# Fitting a Nanobody to a Beetle Thioredoxin

This site on thioredoxin from *Callosobruchus maculatus* poses a mixed chemical problem: hydrophobic side chains lie among acidic and basic ones. A binder has to cover the former without stranding the latter away from water or a polar partner.

Target sequence: MVTPVKGKEELESHLRSAGKKLVVVEFYASWCHTCQKMGQKFEEVKNEFPDVIFLKVDVDENVELSQEYEITNMPTYILFKRNEVVGSFTGNKVETLSKLITQKLLGQN

Starting nanobody: QVQLQESGGGLVQAGGSLRLSCAASGNIGIIVLMGWYRQAPGKEREFVASISINGFKIYADSVKGRFTISRDNAKNTVYLQMNSLKPEDTAVYYCAVYVDYRSYSPSENNYWGQGTQVTVSS

Folding the sequences together gives this model.
């Protein structure tokens, strides 16, 4: 099950403790139909990448975070490595998300 | 350190097949991902295919349906079966892996092979 995050301090704690591991954060809302469909697929992606940390942020419960990362469309996935944003994806194609994750593990440092 | 050795490249006519292999050796830890990239002269290295330790496979759109990736976890070896080859597939093919050492944290977790040439003549 993907770990929900409440608040900026908790997100930053996860990012600090991740070390050099890739962290994937899903920004979603409960009323978002695309997010509901992608949420199940996001859990499946988590199971295929056990060395990656997966988090989710409800934008209605985390207004400061949604503003900081300029979330305008959902779902949005932001990838972090070493506390830095290394990629992002907004949309409903799980294959695109999986490919982005794979490229950040195999082809990037 | 992980060392990767590719084999199986060569010259083949369009429509033909080749099978690439890549064996990992050294301090290999747990190889979470194995995959293939390719680079044609004057172009950027591009993703071809990957396979996770659990068998989850990803392909680039340009090779989907023609290439099949597989791995033998006991031999730490990844294979790329390339069928219906086209001149556009001509490139140096590089093996890549991503390794989890669990409690050991090296400066890098991904490793590259030296490459094997695949040439597809029309």
């Amino acid at each position: 099950m993907v770990t929900p995050v409440k608040g900026k301090e908790e997100l930053e704690s996860h990012l600090r403790s991740a070390g050099k591991k890739l962290v994937v954060v899903e920004f979603y809302a409960s009323w978002c139909h695309t997010c509901q469909k992608m949420g199940q697929k996001f859990e499946e992606v988590k199971n295929e990448f056990p060395d990656v940390i997966f988090l989710k942020v409800d934008v209605d419960e985390n207004v400061e975070l949604s503003q900081e990362y300029e979330i305008t469309n959902m779902p949005t996935y932001i990838l972090f490595k070493r506390n830095e944003v290394v990629g992002s994806f907004t949309g409903n194609k799980v294959e695109t998300l999986s490919k982005l994750i794979t490229q950040k593990l195999l082809g990037q440092n | 350190q992980v060392q990767l050795q590719e084999s199986g490249g060569g010259l083949v006519q369009a429509g033909g097949s080749l099978r690439l292999s890549c064996a990992a050796s050294g301090n290999i830890g747990i190889i979470v991902l194995m995959g293939w990239y390719r680079q044609a002269p004057g172009k950027e290295r591009e993703f071809v295919a990957s396979i996770s330790i659990n068998g989850f496979k990803i392909y680039a759109d340009s090779v989907k349906g023609r290439f099949t990736i597989s791995r033998d976890n006991a031999k730490n070896t990844v294979y790329l079966q390339m069928n219906s080859l086209k001149p556009e597939d001509t490139a140096v093919y590089y093996c890549a892996v991503y390794v989890d050492y669990r409690s050991y944290s090296p400066s890098e977790n991904n490793y590259w092979g030296q490459g094997t040439q695949v040439t597809v003549s029309s």

All structures and binding effects were computed, not measured. Each trial mutated the parent, the best design so far. Residues belong to the nanobody unless marked as the target's, and numbering is sequential along each chain.

## 1. Asp100Lys

Asp100, in CDR3, lay against target Asp51, another negative charge. With lysine, predicted affinity was higher, and the variant became the parent. Lys100 still touched target Asp51, so relief of repulsion was the likely benefit. Elsewhere, Val32 reached target Pro50, Ser107 and Glu108 engaged target Arg82, and Tyr37 lost a hydrogen bond.

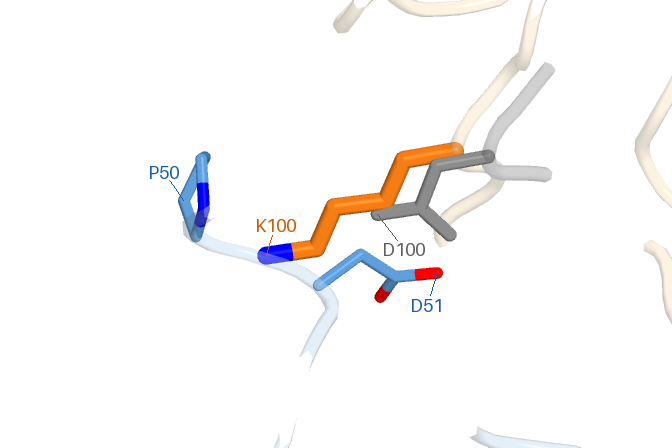
Asp100Lys, with the old side chain gray, the new one orange, and target Pro50 and Asp51 blue. In every panel, a dashed line is a polar contact in that particular model; the description keeps to bonds found in a majority of the models.

## 2. Ser105Gly

Ser105, in CDR3, only grazed target Lys20. Computed binding went down with glycine. The position made no lasting contact, and Glu108 lost its salt bridge to target Arg82, perhaps because glycine loosened the loop.

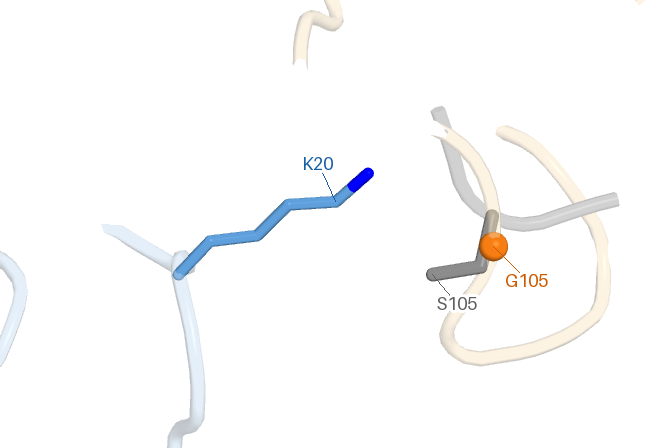
Ser105Gly beside target Lys20.

## 3. Leu33Lys

Leu33, in CDR1, nestled against target Phe49, Thr102, Leu105 and Leu106. Lysine was predicted to destabilize the complex severely, and no reliable binding geometry emerged. Burying a charge in this largely hydrophobic patch was probably too costly.

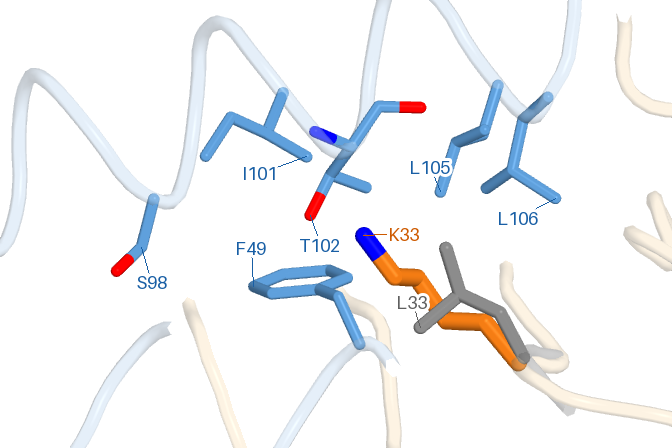
Leu33Lys overlaid on the parent's pose, near target Phe49, Thr102, Leu105 and Leu106.

## 4. Ile58Val and Tyr98Asp

Ile58, in CDR2, touched target Ser98 and Lys99, while Tyr98, in CDR3, hydrogen-bonded to target Asp51 and leaned on target Leu105. The pair came out far behind in the prediction, with its placement uncertain. Aspartate may have repelled target Asp51, but the smaller valine could also have contributed.

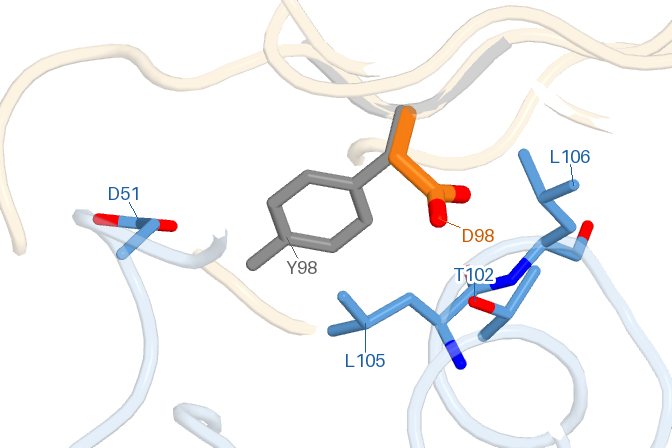
Tyr98Asp overlaid on the parent's pose, near target Asp51 and Leu105.

## 5. Pro106Glu and Asn109Trp

Both CDR3 residues hydrogen-bonded to target Lys20, Pro106 through its backbone. Predicted affinity was much lower after the double mutation, and the new contacts could not be trusted. Losing proline's rigidity or adding tryptophan's bulk might have distorted the loop.

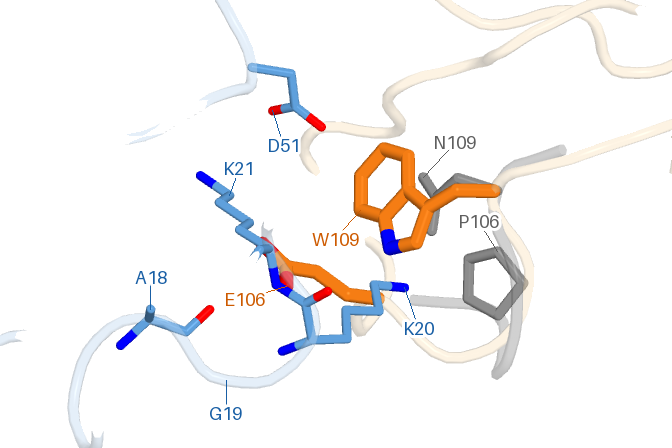
Pro106Glu and Asn109Trp overlaid on the parent's pose, around target Lys20.

## 6. Ser105Tyr and Asn109Gly

Ser105 brushed target Lys20, to which Asn109 hydrogen-bonded. This variant was predicted to bind far worse and had no dependable pose. Glycine offers no side-chain hydrogen bond and tyrosine may have crowded the loop, but neither effect was isolated.

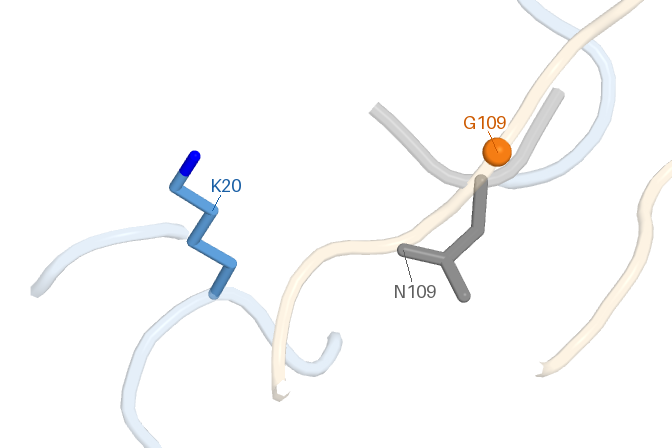
Asn109Gly beside target Lys20.

## 7. Tyr98Arg

Tyr98 spanned target Asp51 and Leu105, hydrogen-bonding to the acid. With arginine, computed binding went down. Arg98 nevertheless formed a salt bridge with target Asp51, and both it and Asn110 bonded to the backbone of target Leu105. Meanwhile, Ser107 and Glu108 let go of target Arg82, suggesting that a local gain was outweighed by disruption farther along CDR3.

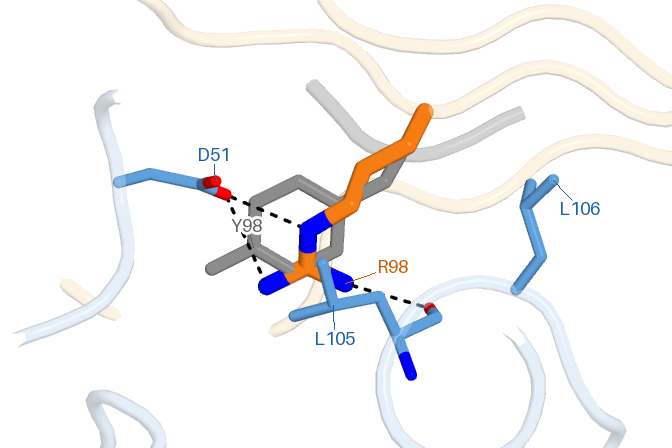
Tyr98Arg with target Asp51, Leu105 and Leu106.

## 8. Asn110Tyr

Asn110, in CDR3, touched target Leu106 and hydrogen-bonded to its backbone. Tyrosine was predicted to stabilize the complex and joined Lys100 in the parent. It gave up the hydrogen bond but lay across target Leu106 and Gly107, where the ring's broader packing probably more than compensated.

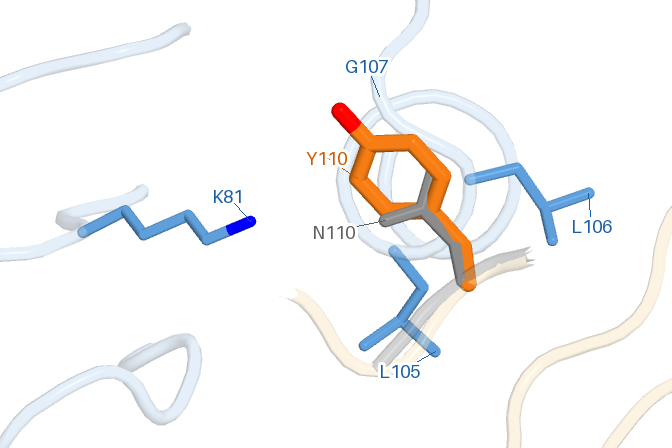
Asn110Tyr with target Lys81, Leu105, Leu106 and Gly107.

## 9. Asn54Tyr

Asn54, in CDR2, hydrogen-bonded to target Glu48 and the backbone of target Asn47. Here tyrosine came out behind in the prediction. It rested on target Pro50 and made neither bond, apparently a poor exchange at this polar edge.

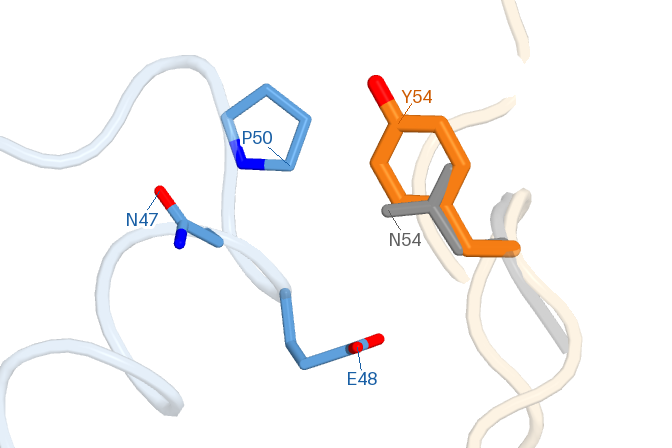
Asn54Tyr with target Asn47, Glu48 and Pro50.

## 10. Phe56Leu and Ile58Leu

In CDR2, Phe56 lay against target Glu48, and Ile58 against target Ser98 and Lys99. Computed binding went up, and both leucines were carried forward. They kept the same partners, while Asn54 lost its hydrogen bond to target Glu48 and Lys64 approached the like-charged target Lys99. These contacts did not explain the gain, and neither mutation could be credited alone.

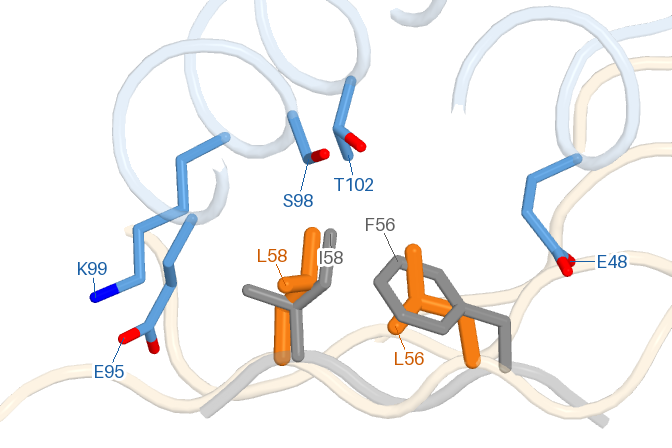
Phe56Leu and Ile58Leu with target Glu48, Ser98 and Lys99.

## 11. Ser52Asn

Ser52, in CDR2, hydrogen-bonded to target Glu48. Predicted affinity was about the same with asparagine, so the parent kept serine. Asn52 bonded to the backbone of target Glu48 and touched target Phe49. Leu33 traded target Leu105 for Phe49, and Asn54 stopped touching target Glu48, so gains and losses seemingly cancelled.

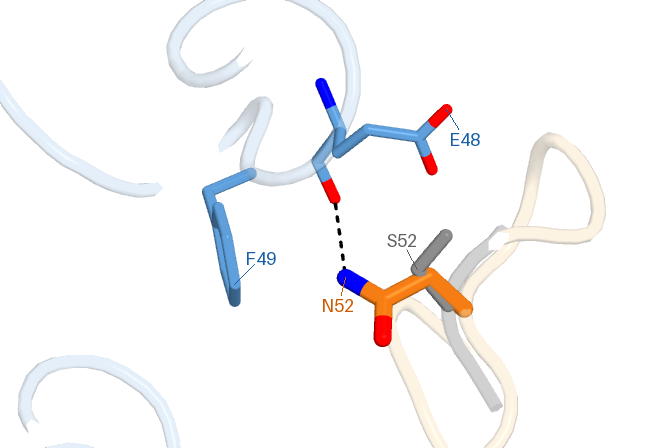
Ser52Asn with target Glu48 and Phe49.

## 12. Glu108Asp

Glu108, in CDR3, formed salt bridges with target Lys81 and Arg82. Aspartate left computed binding essentially unchanged and was not retained. The shorter acid bridged only to target Arg82, suggesting that the link to the lysine added little.

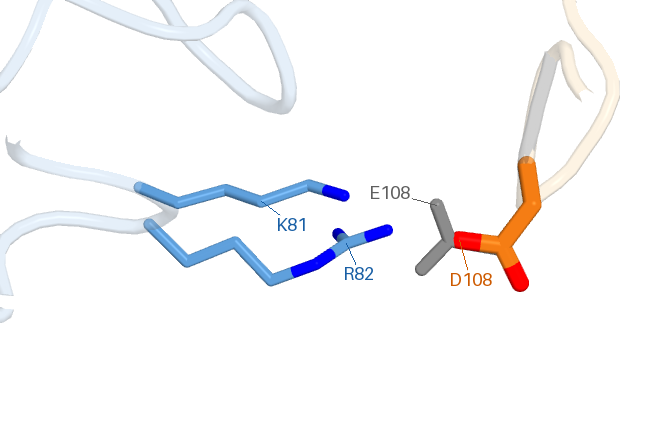
Glu108Asp with target Lys81 and Arg82.

## 13. Asn109Leu and Tyr110Met

Asn109 hydrogen-bonded to target Lys20, and Tyr110 covered target Leu106 and Gly107. Together the mutations were predicted to destabilize the complex greatly, leaving its arrangement unclear. Loss of the amide, the ring or both could have been responsible.

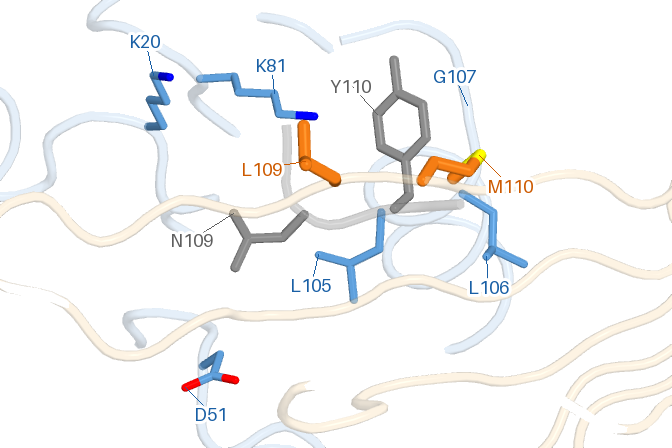
Asn109Leu and Tyr110Met with target Lys20, Leu106 and Gly107.

## 14. Leu58Arg

Leu58 sat against target Ser98 and Lys99. The arginine variant was predicted to bind much worse and could not be placed with confidence. A long, positive side chain probably fitted poorly beside the target's lysine.

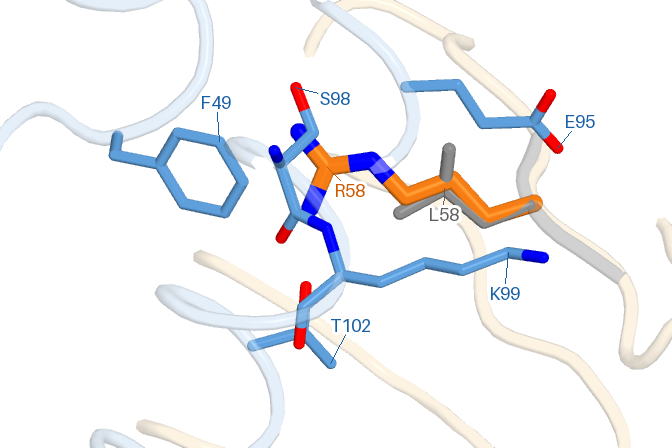
Leu58Arg overlaid on the parent's pose, near target Glu95, Ser98 and Lys99.

## 15. Leu33Gln and Pro106Tyr

Leu33 contacted target Thr102, Leu105 and Leu106, while the Pro106 backbone bonded to target Lys20. Computed binding went down sharply. Gln33 instead touched target Phe49 and bonded to the backbone of target Glu48, and Tyr106 scarcely reached target Lys20. Lost hydrophobic packing would agree with the Leu33Lys result, although replacing proline may also have mattered.

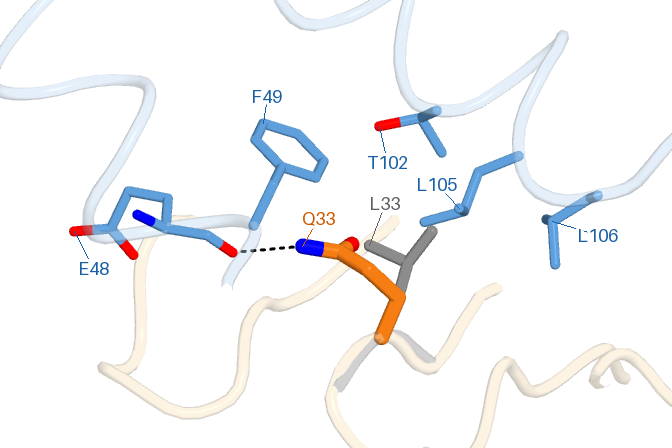
Leu33Gln with target Glu48, Phe49, Thr102, Leu105 and Leu106.

## 16. Ser105Ala

In this parent, Ser105 hydrogen-bonded to target Lys20. Alanine came out about level in the prediction and was not adopted. It made only glancing contact with that lysine, so the hydroxyl seemed dispensable. Glycine's earlier penalty therefore more plausibly reflected flexibility.

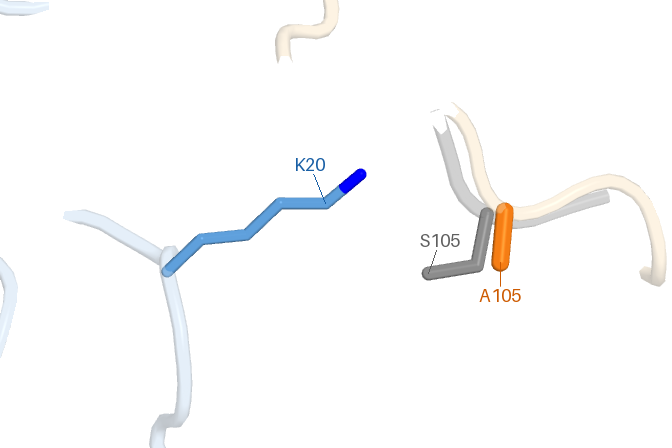
Ser105Ala beside target Lys20.

## What the target wants from a binder

The best design came from trial 10 and carried Phe56Leu, Ile58Leu, Asp100Lys and Asn110Tyr. Its predicted affinity was far higher than the starting nanobody's, and its interface was modelled with confidence.

Final sequence: QVQLQESGGGLVQAGGSLRLSCAASGNIGIIVLMGWYRQAPGKEREFVASISINGLKLYADSVKGRFTISRDNAKNTVYLQMNSLKPEDTAVYYCAVYVKYRSYSPSENYYWGQGTQVTVSS

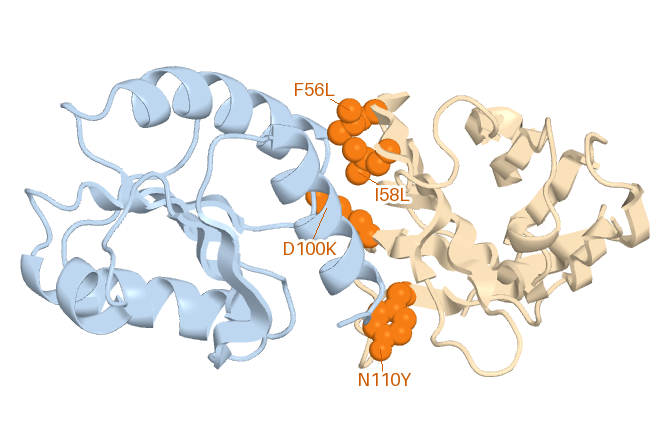
The final complex, with the target pale blue, the nanobody pale orange and the mutated side chains as orange spheres.

The predictions favored hydrophobic cover for target Leu105 and Leu106, supplied by Leu33, Tyr98 and Tyr110. Beside target Asp51, they preferred lysine to aspartate at binder position 100, yet tyrosine to arginine at 98. In CDR2, they favored leucines together at 56 and 58, with a small hydrogen-bonding residue at 54.

Either acid served at position 108, facing target Arg82, and serine or alanine served at 105. Keeping Pro106 and Asn109 against target Lys20 also looked prudent, although these were only ever changed in double mutants.

The predictions disfavored positive charge at binder positions 33 and 58, tyrosine at 54 and glycine at 105. A new salt bridge did not guarantee better computed binding when contacts elsewhere in the loop were lost.